# Side-chain substitutions in a minibinder against a Brevundimonas head decoration protein

The target was the head decoration protein from Brevundimonas.

Target sequence: MQVIKTNQPGTLGDLIHWEVNPTFTTEDGVLLAGSGGARVIDQFTVIAQVTASKKLQTIDFAGSGGANVAYGVSLLPAQAADGVDGEIKYLRRGPAIIHAESLVWPAGATDNQKATALAALLAQGILAKTGI

Starting binder sequence: SDFEEEVEREFEAMMPDVDPFLELLEEFLRELKGDGDDDEIEEILEKIKENMKESIRAWVLKRYLERAEEEG

Backbone model:
């Protein structure tokens, strides 16, 4: 059995309990450019897609135009420099079961906001559960 | 057509894993919404299955376009 090295990002098993087929459930996307500094996305962050541009960002519960609707979960750390779009790899859809406790949320997210976001992920076949 | 056959093949290939997932999801939804919401739960499960079929179609189409570019 091979031990995961500590100088790498966390293993996908920290988030993904099971998924039907990673080539189906995972996508690469465009991370929205930083504004006033780099845009940094931690591993396993709940993300949203801005509908008009199709670009991704951390879910913004105060936003609109798709920004407040959960679209997927980031699988690796990602960043976009100020004024320059970046790259992001993310869990886009299920069938998949993920560890709810591993999800990263924007500061100040309420239980109701999290529940709404998890319902949106469930509609795409991503089931978030605790204690699995 | 070859495209439609591949879509059906990929759908059939996923169903052995998808069926147990849908049973788990139904159990989760009953725990969350209660037993009295059977029609709502079935609508959610059907919608997820429909979304999955559409996603498989898009995924297969992407593979077809990638193959065509490699052969051209």

All structures and binding effects were predicted by computation, not measured.

## Step 1: F21L and L29I

Applied to the starting binder, F21L and L29I were predicted to be highly detrimental to binding. In the binder's first helix, Phe21 had lain against target Trp18, Pro95, Ile97, Gly125 and Leu127, whereas Leu29 only grazed Leu122. The variant could not be placed reliably on the target, perhaps because leucine covered less of that broad, nonpolar patch.

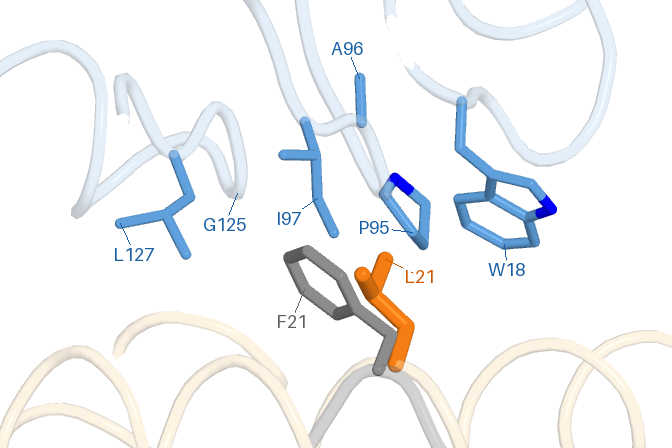
F21L near target Trp18, Pro95, Ile97 and Leu127, with the old side chain gray, the new one orange and target residues blue. The close-ups each come from a single predicted structure, whose polar contacts are dashed; some don't hold up in repeat predictions, and the text doesn't count them.

## Step 2: M52F and S55E

Consider M52F and S55E, in the second helix: predicted affinity was raised, and this variant became the baseline. Met52 had touched only target Pro95, while Phe52 also reached Gly94 and Gly125, where the absence of side chains leaves room for a ring. Glu55 replaced serine's hydrogen bond to target Arg93 with a salt bridge. Either substitution could have supplied the gain.

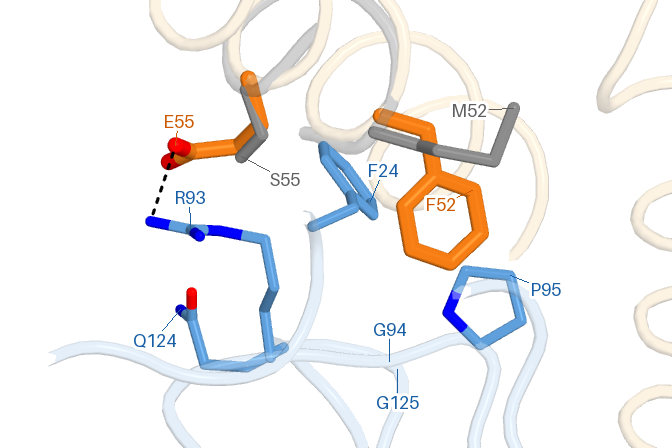
M52F and S55E near target Phe24, Arg93, Gly94, Pro95 and Gly125.

## Step 3: L25I, F28L, I48V and W59Y

The L25I, F28L, I48V and W59Y variant was expected to lose much of its affinity. Binder positions 25 and 48 kept their contacts, but Leu28 no longer reached target Leu122. Tyr59 lost tryptophan's contact with target Asn21 and its hydrogen bond to the Thr23 backbone, a plausible cost of removing the indole ring.

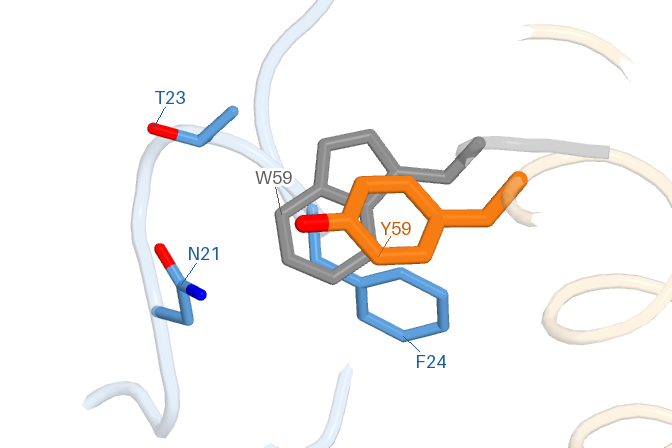
W59Y near target Asn21, Thr23 and Phe24.

## Step 4: F3L, D17Q, I41V and F52Q

The modelled grip of the F3L, D17Q, I41V and F52Q variant loosened sharply. Binder positions 3 and 41 made no lasting target contact, and position 17 switched from target Trp18 to Val20. Gln52 hydrogen-bonded to the target's Gln124 backbone but gave up Gly94 and Gly125, possibly a poor exchange for a nonpolar ring.

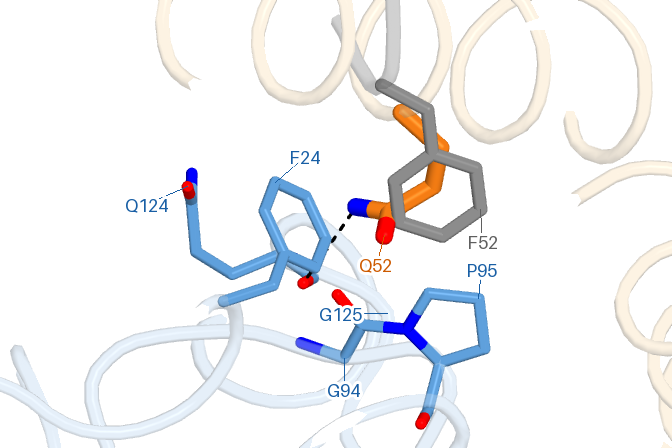
F52Q near target Gly94, Pro95, Gln124 and Gly125.

## Step 5: P16R, D17Q, L24I and N51R

With P16R, D17Q, L24I and N51R in place, computed binding was stronger, and all four entered the baseline. Binder Ile24 and Arg51 made fuller contact with target Ile97 and Gln124, respectively, although Arg51 lay near the like-charged Arg92. Gln17 again moved to target Val20. Arg16 formed no persistent contact, but removing proline may have steadied the first helix.

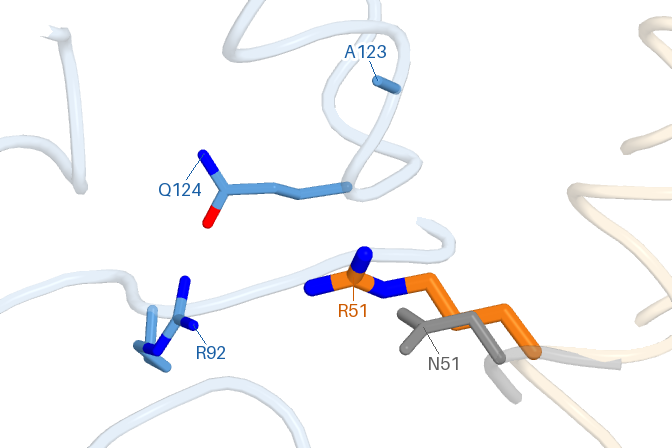
N51R near target Arg92, Ala123 and Gln124.

## Step 6: I48F, R51Y, E55I and W59I

The I48F, R51Y, E55I and W59I variant showed greatly reduced predicted binding. No dependable bound structure emerged. Isoleucine could reproduce neither the salt bridge from binder Glu55 to target Arg93 nor the hydrogen bond from Trp59 to target Thr23, though the other two substitutions may also have contributed.

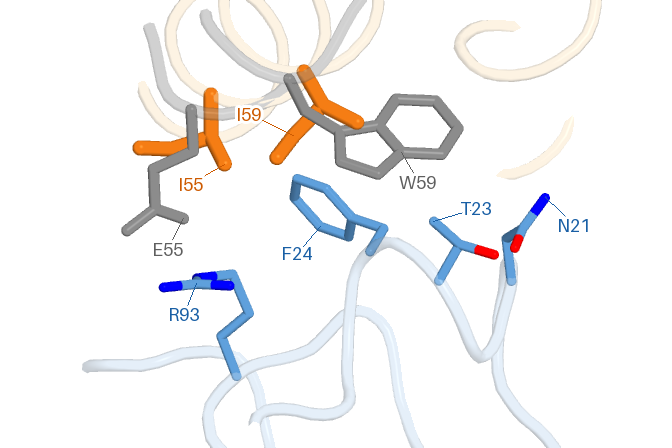
W59I and E55I near target Asn21, Thr23, Phe24 and Arg93.

## Step 7: L29M, I48K, I56W and W59Y

Together, L29M, I48K, I56W and W59Y were predicted to be strongly detrimental. Binder Lys48 gained a hydrogen bond to the target's Leu122 backbone, Met29 lost its light contact there, and Trp56 still met Phe24. As in step 3, Tyr59 lacked the Asn21 contact and the Thr23 hydrogen bond, suggesting a shared weakness.

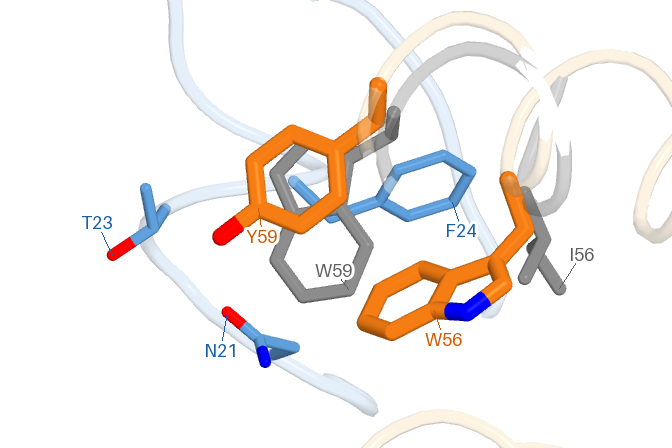
W59Y and I56W near target Asn21, Thr23 and Phe24.

## Step 8: M14A and I56V

For M14A with I56V, predicted affinity fell far below the baseline. The long, flexible Met14 in the binder's first helix had spanned target Val20, Asn21 and Phe24, and alanine held none of them. Val56 still touched Phe24, so the missing methionine was the more visible explanation, although the shorter valine may also have mattered.

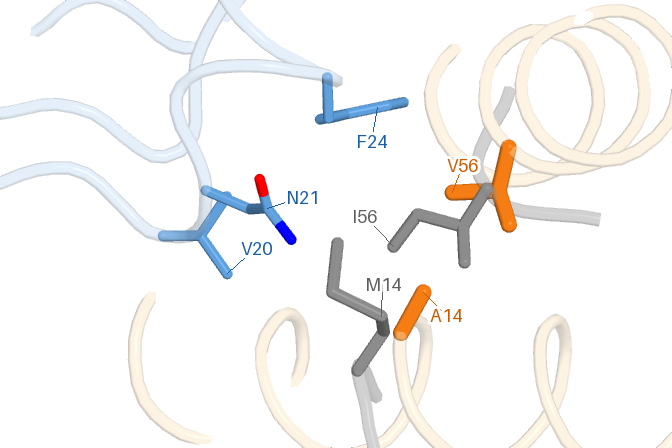
M14A and I56V near target Val20, Asn21 and Phe24.

## Step 9: F21W, L25I, F52Y and E55D

The F21W, L25I, F52Y and E55D variant was expected to lose considerable affinity. Despite its size, binder Trp21 lost target Ala96 and Leu127, while the shorter Asp55 lost the Arg93 salt bridge. Ile25 retained leucine's contacts. Tyr52 added hydrogen bonds to the target backbone at Gln124 and Gly125, evidently too little to compensate.

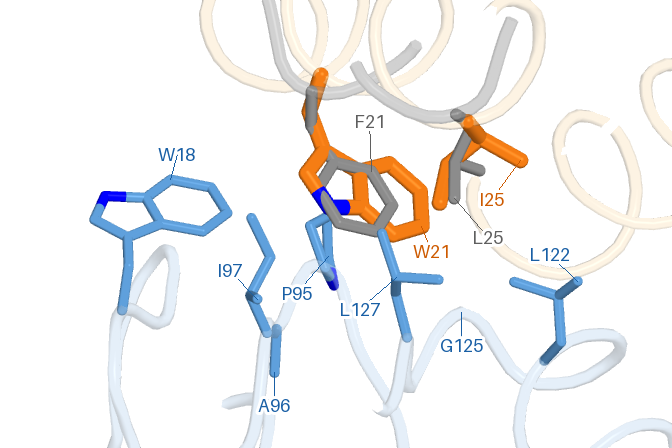
F21W and L25I near target Trp18, Pro95, Ala96, Leu122 and Leu127.

## Step 10: E55R and I56V

With E55R and I56V, the computed grip on the target slackened greatly. Binder Arg55 hydrogen-bonded to target Gln124, but placed a positive charge beside Arg92 and Arg93 where there had been a salt bridge. Repulsion was a likely factor, though Val56, still against target Phe24, was common to this variant and step 8.

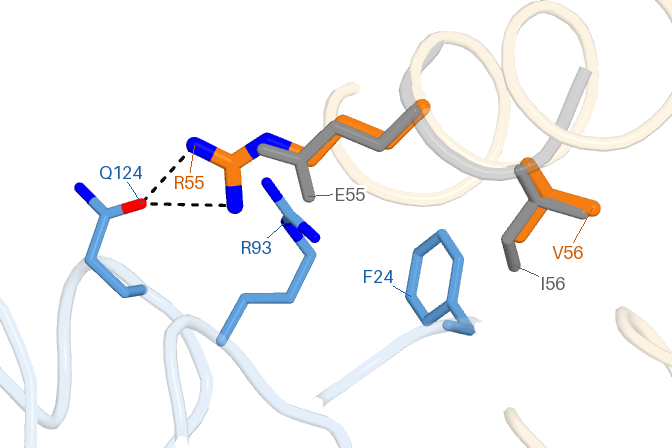
E55R and I56V near target Phe24, Arg93 and Gln124.

## Step 11: F21Y and F52Q

With F21Y and F52Q in place, predicted binding was weaker than for the baseline. Binder Tyr21 hydrogen-bonded to the target's Gly125 backbone but lost Ala96 and Leu127, and Gln52 retained only Pro95. The Trp59 hydrogen bond also disappeared. Added polarity seemed a poor match for the surface around target Pro95.

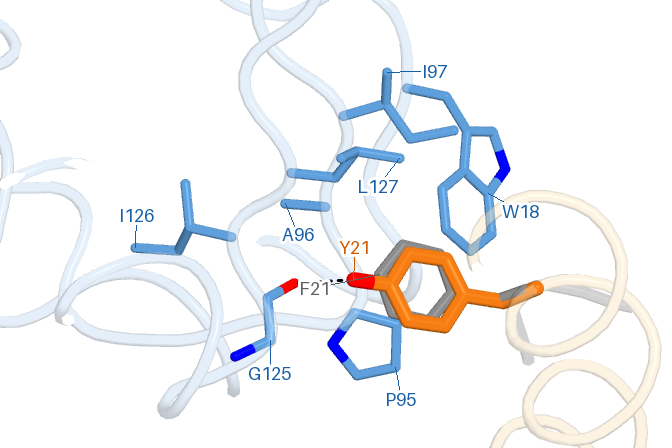
F21Y near target Trp18, Pro95, Ile97, Gly125 and Leu127.

## Step 12: F28L and E55S

The F28L and E55S variant showed much poorer modelled binding. Binder Leu28 only brushed target Leu127, against which phenylalanine had rested, and Ser55 could not form the Arg93 salt bridge. Binder Arg51 also lost target Gln124, and Trp59 lost its hydrogen bond, so the disturbance extended beyond the substituted sites.

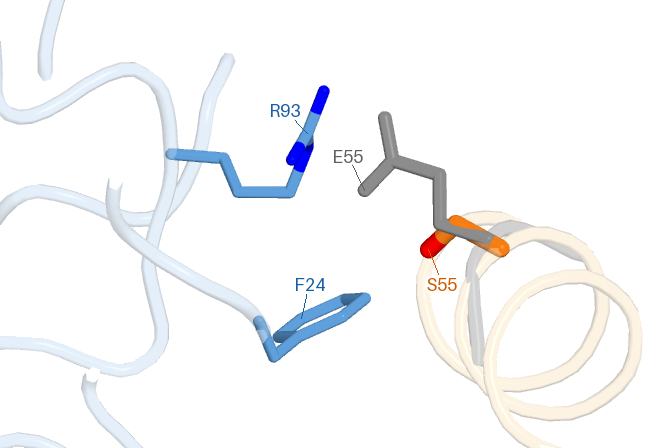
E55S near target Phe24 and Arg93.

## Step 13: F21M and F52S

Applied to the baseline, F21M and F52S were predicted to impair binding. The binder shifted on the target: Met21 kept Trp18 and Pro95 but traded its other partners for Glu19 and Val20, and the small Ser52 made only glancing contacts. The two rings had probably helped to fix the binder's position.

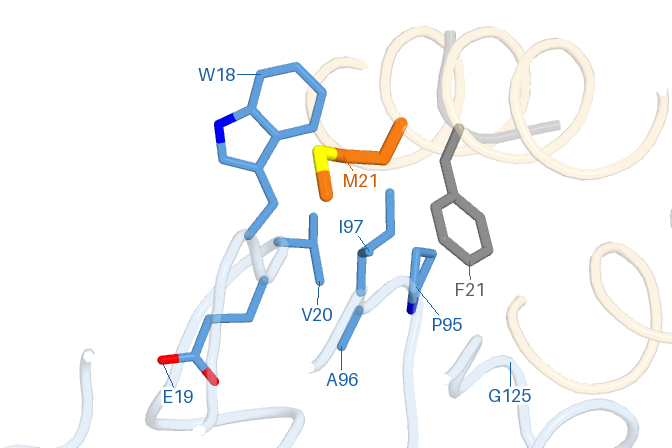
F21M near target Trp18, Glu19, Val20 and Pro95.

## Step 14: L25A and R63K

Consider L25A with R63K: computed affinity rose, and both were carried forward. Binder Ala25 largely withdrew from target Leu122 and Leu127, and position 63 had no lasting contact before or after. However, binder Leu29 now settled against target Leu122, and Ile48 against Leu122 and Ala123. The smaller alanine may have let these residues approach more closely.

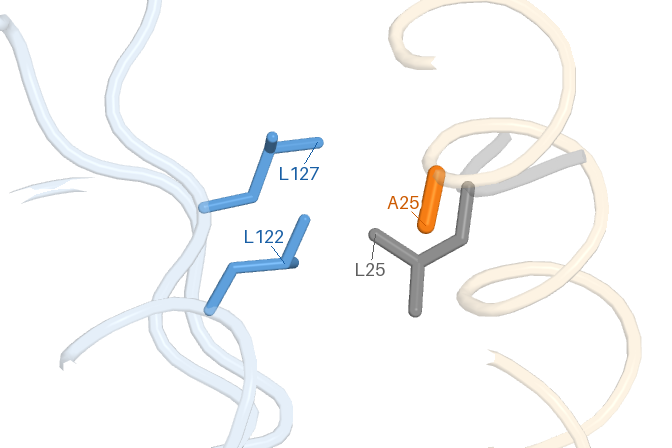
L25A near target Leu122 and Leu127.

## Step 15: F28M, F52Y, E55H and I56V

The F28M, F52Y, E55H and I56V variant was expected to suffer a large loss of affinity. Binder Met28 lost target Lys129, and Tyr52 exchanged Gly94 and Gly125 for Phe24, which Val56 still touched. His55 offered target Arg93 a hydrogen bond instead of a salt bridge, presumably a weaker attraction.

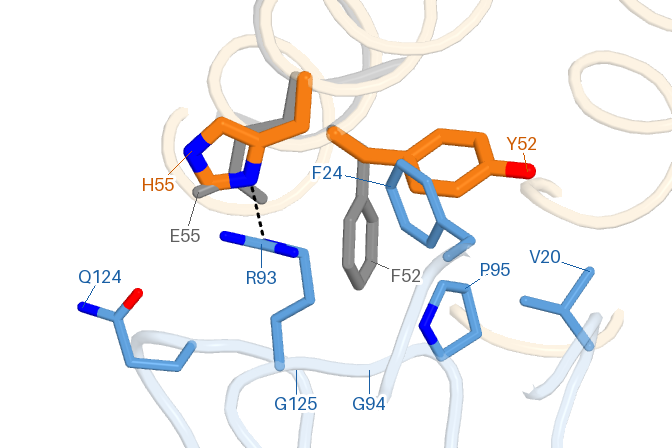
F52Y and E55H near target Phe24, Arg93, Gly94, Pro95 and Gly125.

## Step 16: A25L and F52L

The predicted grip of the A25L and F52L variant neither tightened nor loosened appreciably, and the baseline was kept. Binder Leu25 regained target Leu122 as Leu29 lost it, and Leu52 touched only Pro95. The contacts did not explain this tolerance, but it suggested that position 52 need not be aromatic.

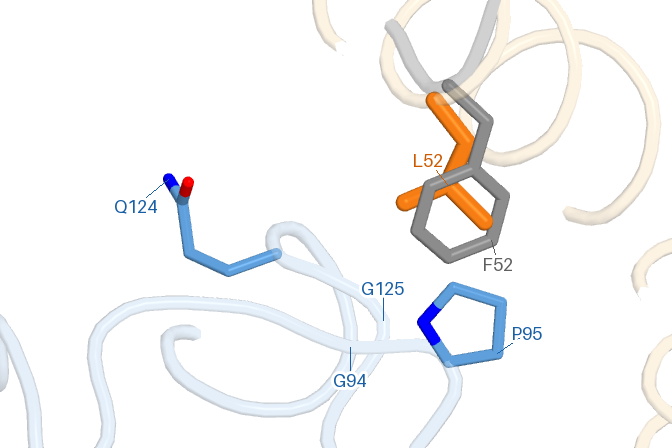
F52L near target Gly94, Pro95 and Gly125.

## Step 17: V18M and W59M

With V18M and W59M in place, computed binding was far weaker. Binder Met18 improved contact with target Pro95, but Met59 kept only Phe24, losing Asn21, Thr23 and the backbone hydrogen bond. Methionine has neither tryptophan's broad face nor its NH donor, which probably outweighed the new contact.

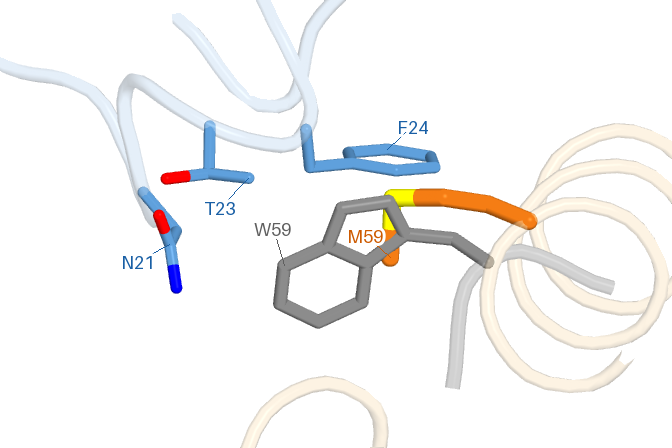
W59M near target Asn21, Thr23 and Phe24.

## Step 18: A25L, F28Y, R51K and E55D

The A25L, F28Y, R51K and E55D variant showed reduced predicted binding. Binder Asp55 preserved the Arg93 salt bridge this time, and Lys51 hydrogen-bonded to target Gln124, but Tyr28 lost Lys129. As Leu25 returned to target Leu122 and Leu127, the Leu29 and Ile48 contacts gained in step 14 vanished, consistent with competition for space.

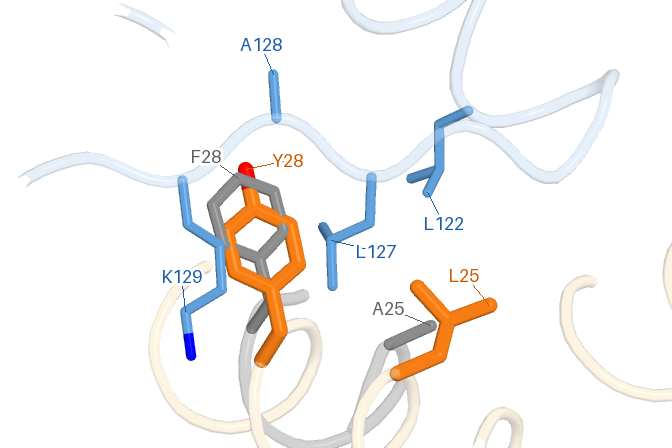
F28Y and A25L near target Leu122, Leu127 and Lys129.

## The final design

The baseline from step 14 was the best design overall. It carried P16R, D17Q, L24I, L25A, N51R, M52F, S55E and R63K, had a confidently modelled interface, and was predicted to bind far better than the starting binder.

Final binder sequence: SDFEEEVEREFEAMMRQVDPFLEIAEEFLRELKGDGDDDEIEEILEKIKERFKEEIRAWVLKKYLERAEEEG

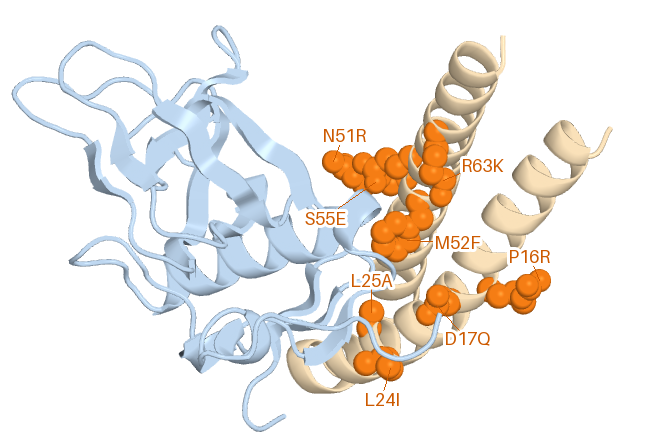
The final complex, with the target pale blue, the binder pale orange and side chains that differ from the start as orange spheres.

## What the predictions favored

Because substitutions were always combined, preferences at single positions remained inferences. In the binder's first helix, the predictions favored a long nonpolar Met14 against target Val20, Asn21 and Phe24, Phe21 across the patch from Trp18 to Pro95 and Leu127, and Phe28 against Leu127 and Lys129. Binder Ile24, Leu29 and Ile48 added hydrophobic contact with target Ile97, Leu122 and Ala123. Alanine suited position 25, although leucine was tolerated alongside Leu52.

In the second helix, they favored a sizeable nonpolar residue at 52, phenylalanine or possibly leucine, over target Pro95, and Glu55 paired with target Arg93. Binder Ile56 lay against target Phe24, and Trp59 covered Asn21, Thr23 and Phe24 while hydrogen-bonding to the backbone.

The predictions argued against replacing binder Phe21, Phe28 or Trp59, even with other aromatics, shortening Met14 or Ile56, making position 52 polar, or putting a positive charge at 55. New hydrogen bonds did not rescue variants that gave up nonpolar contact or the salt bridge.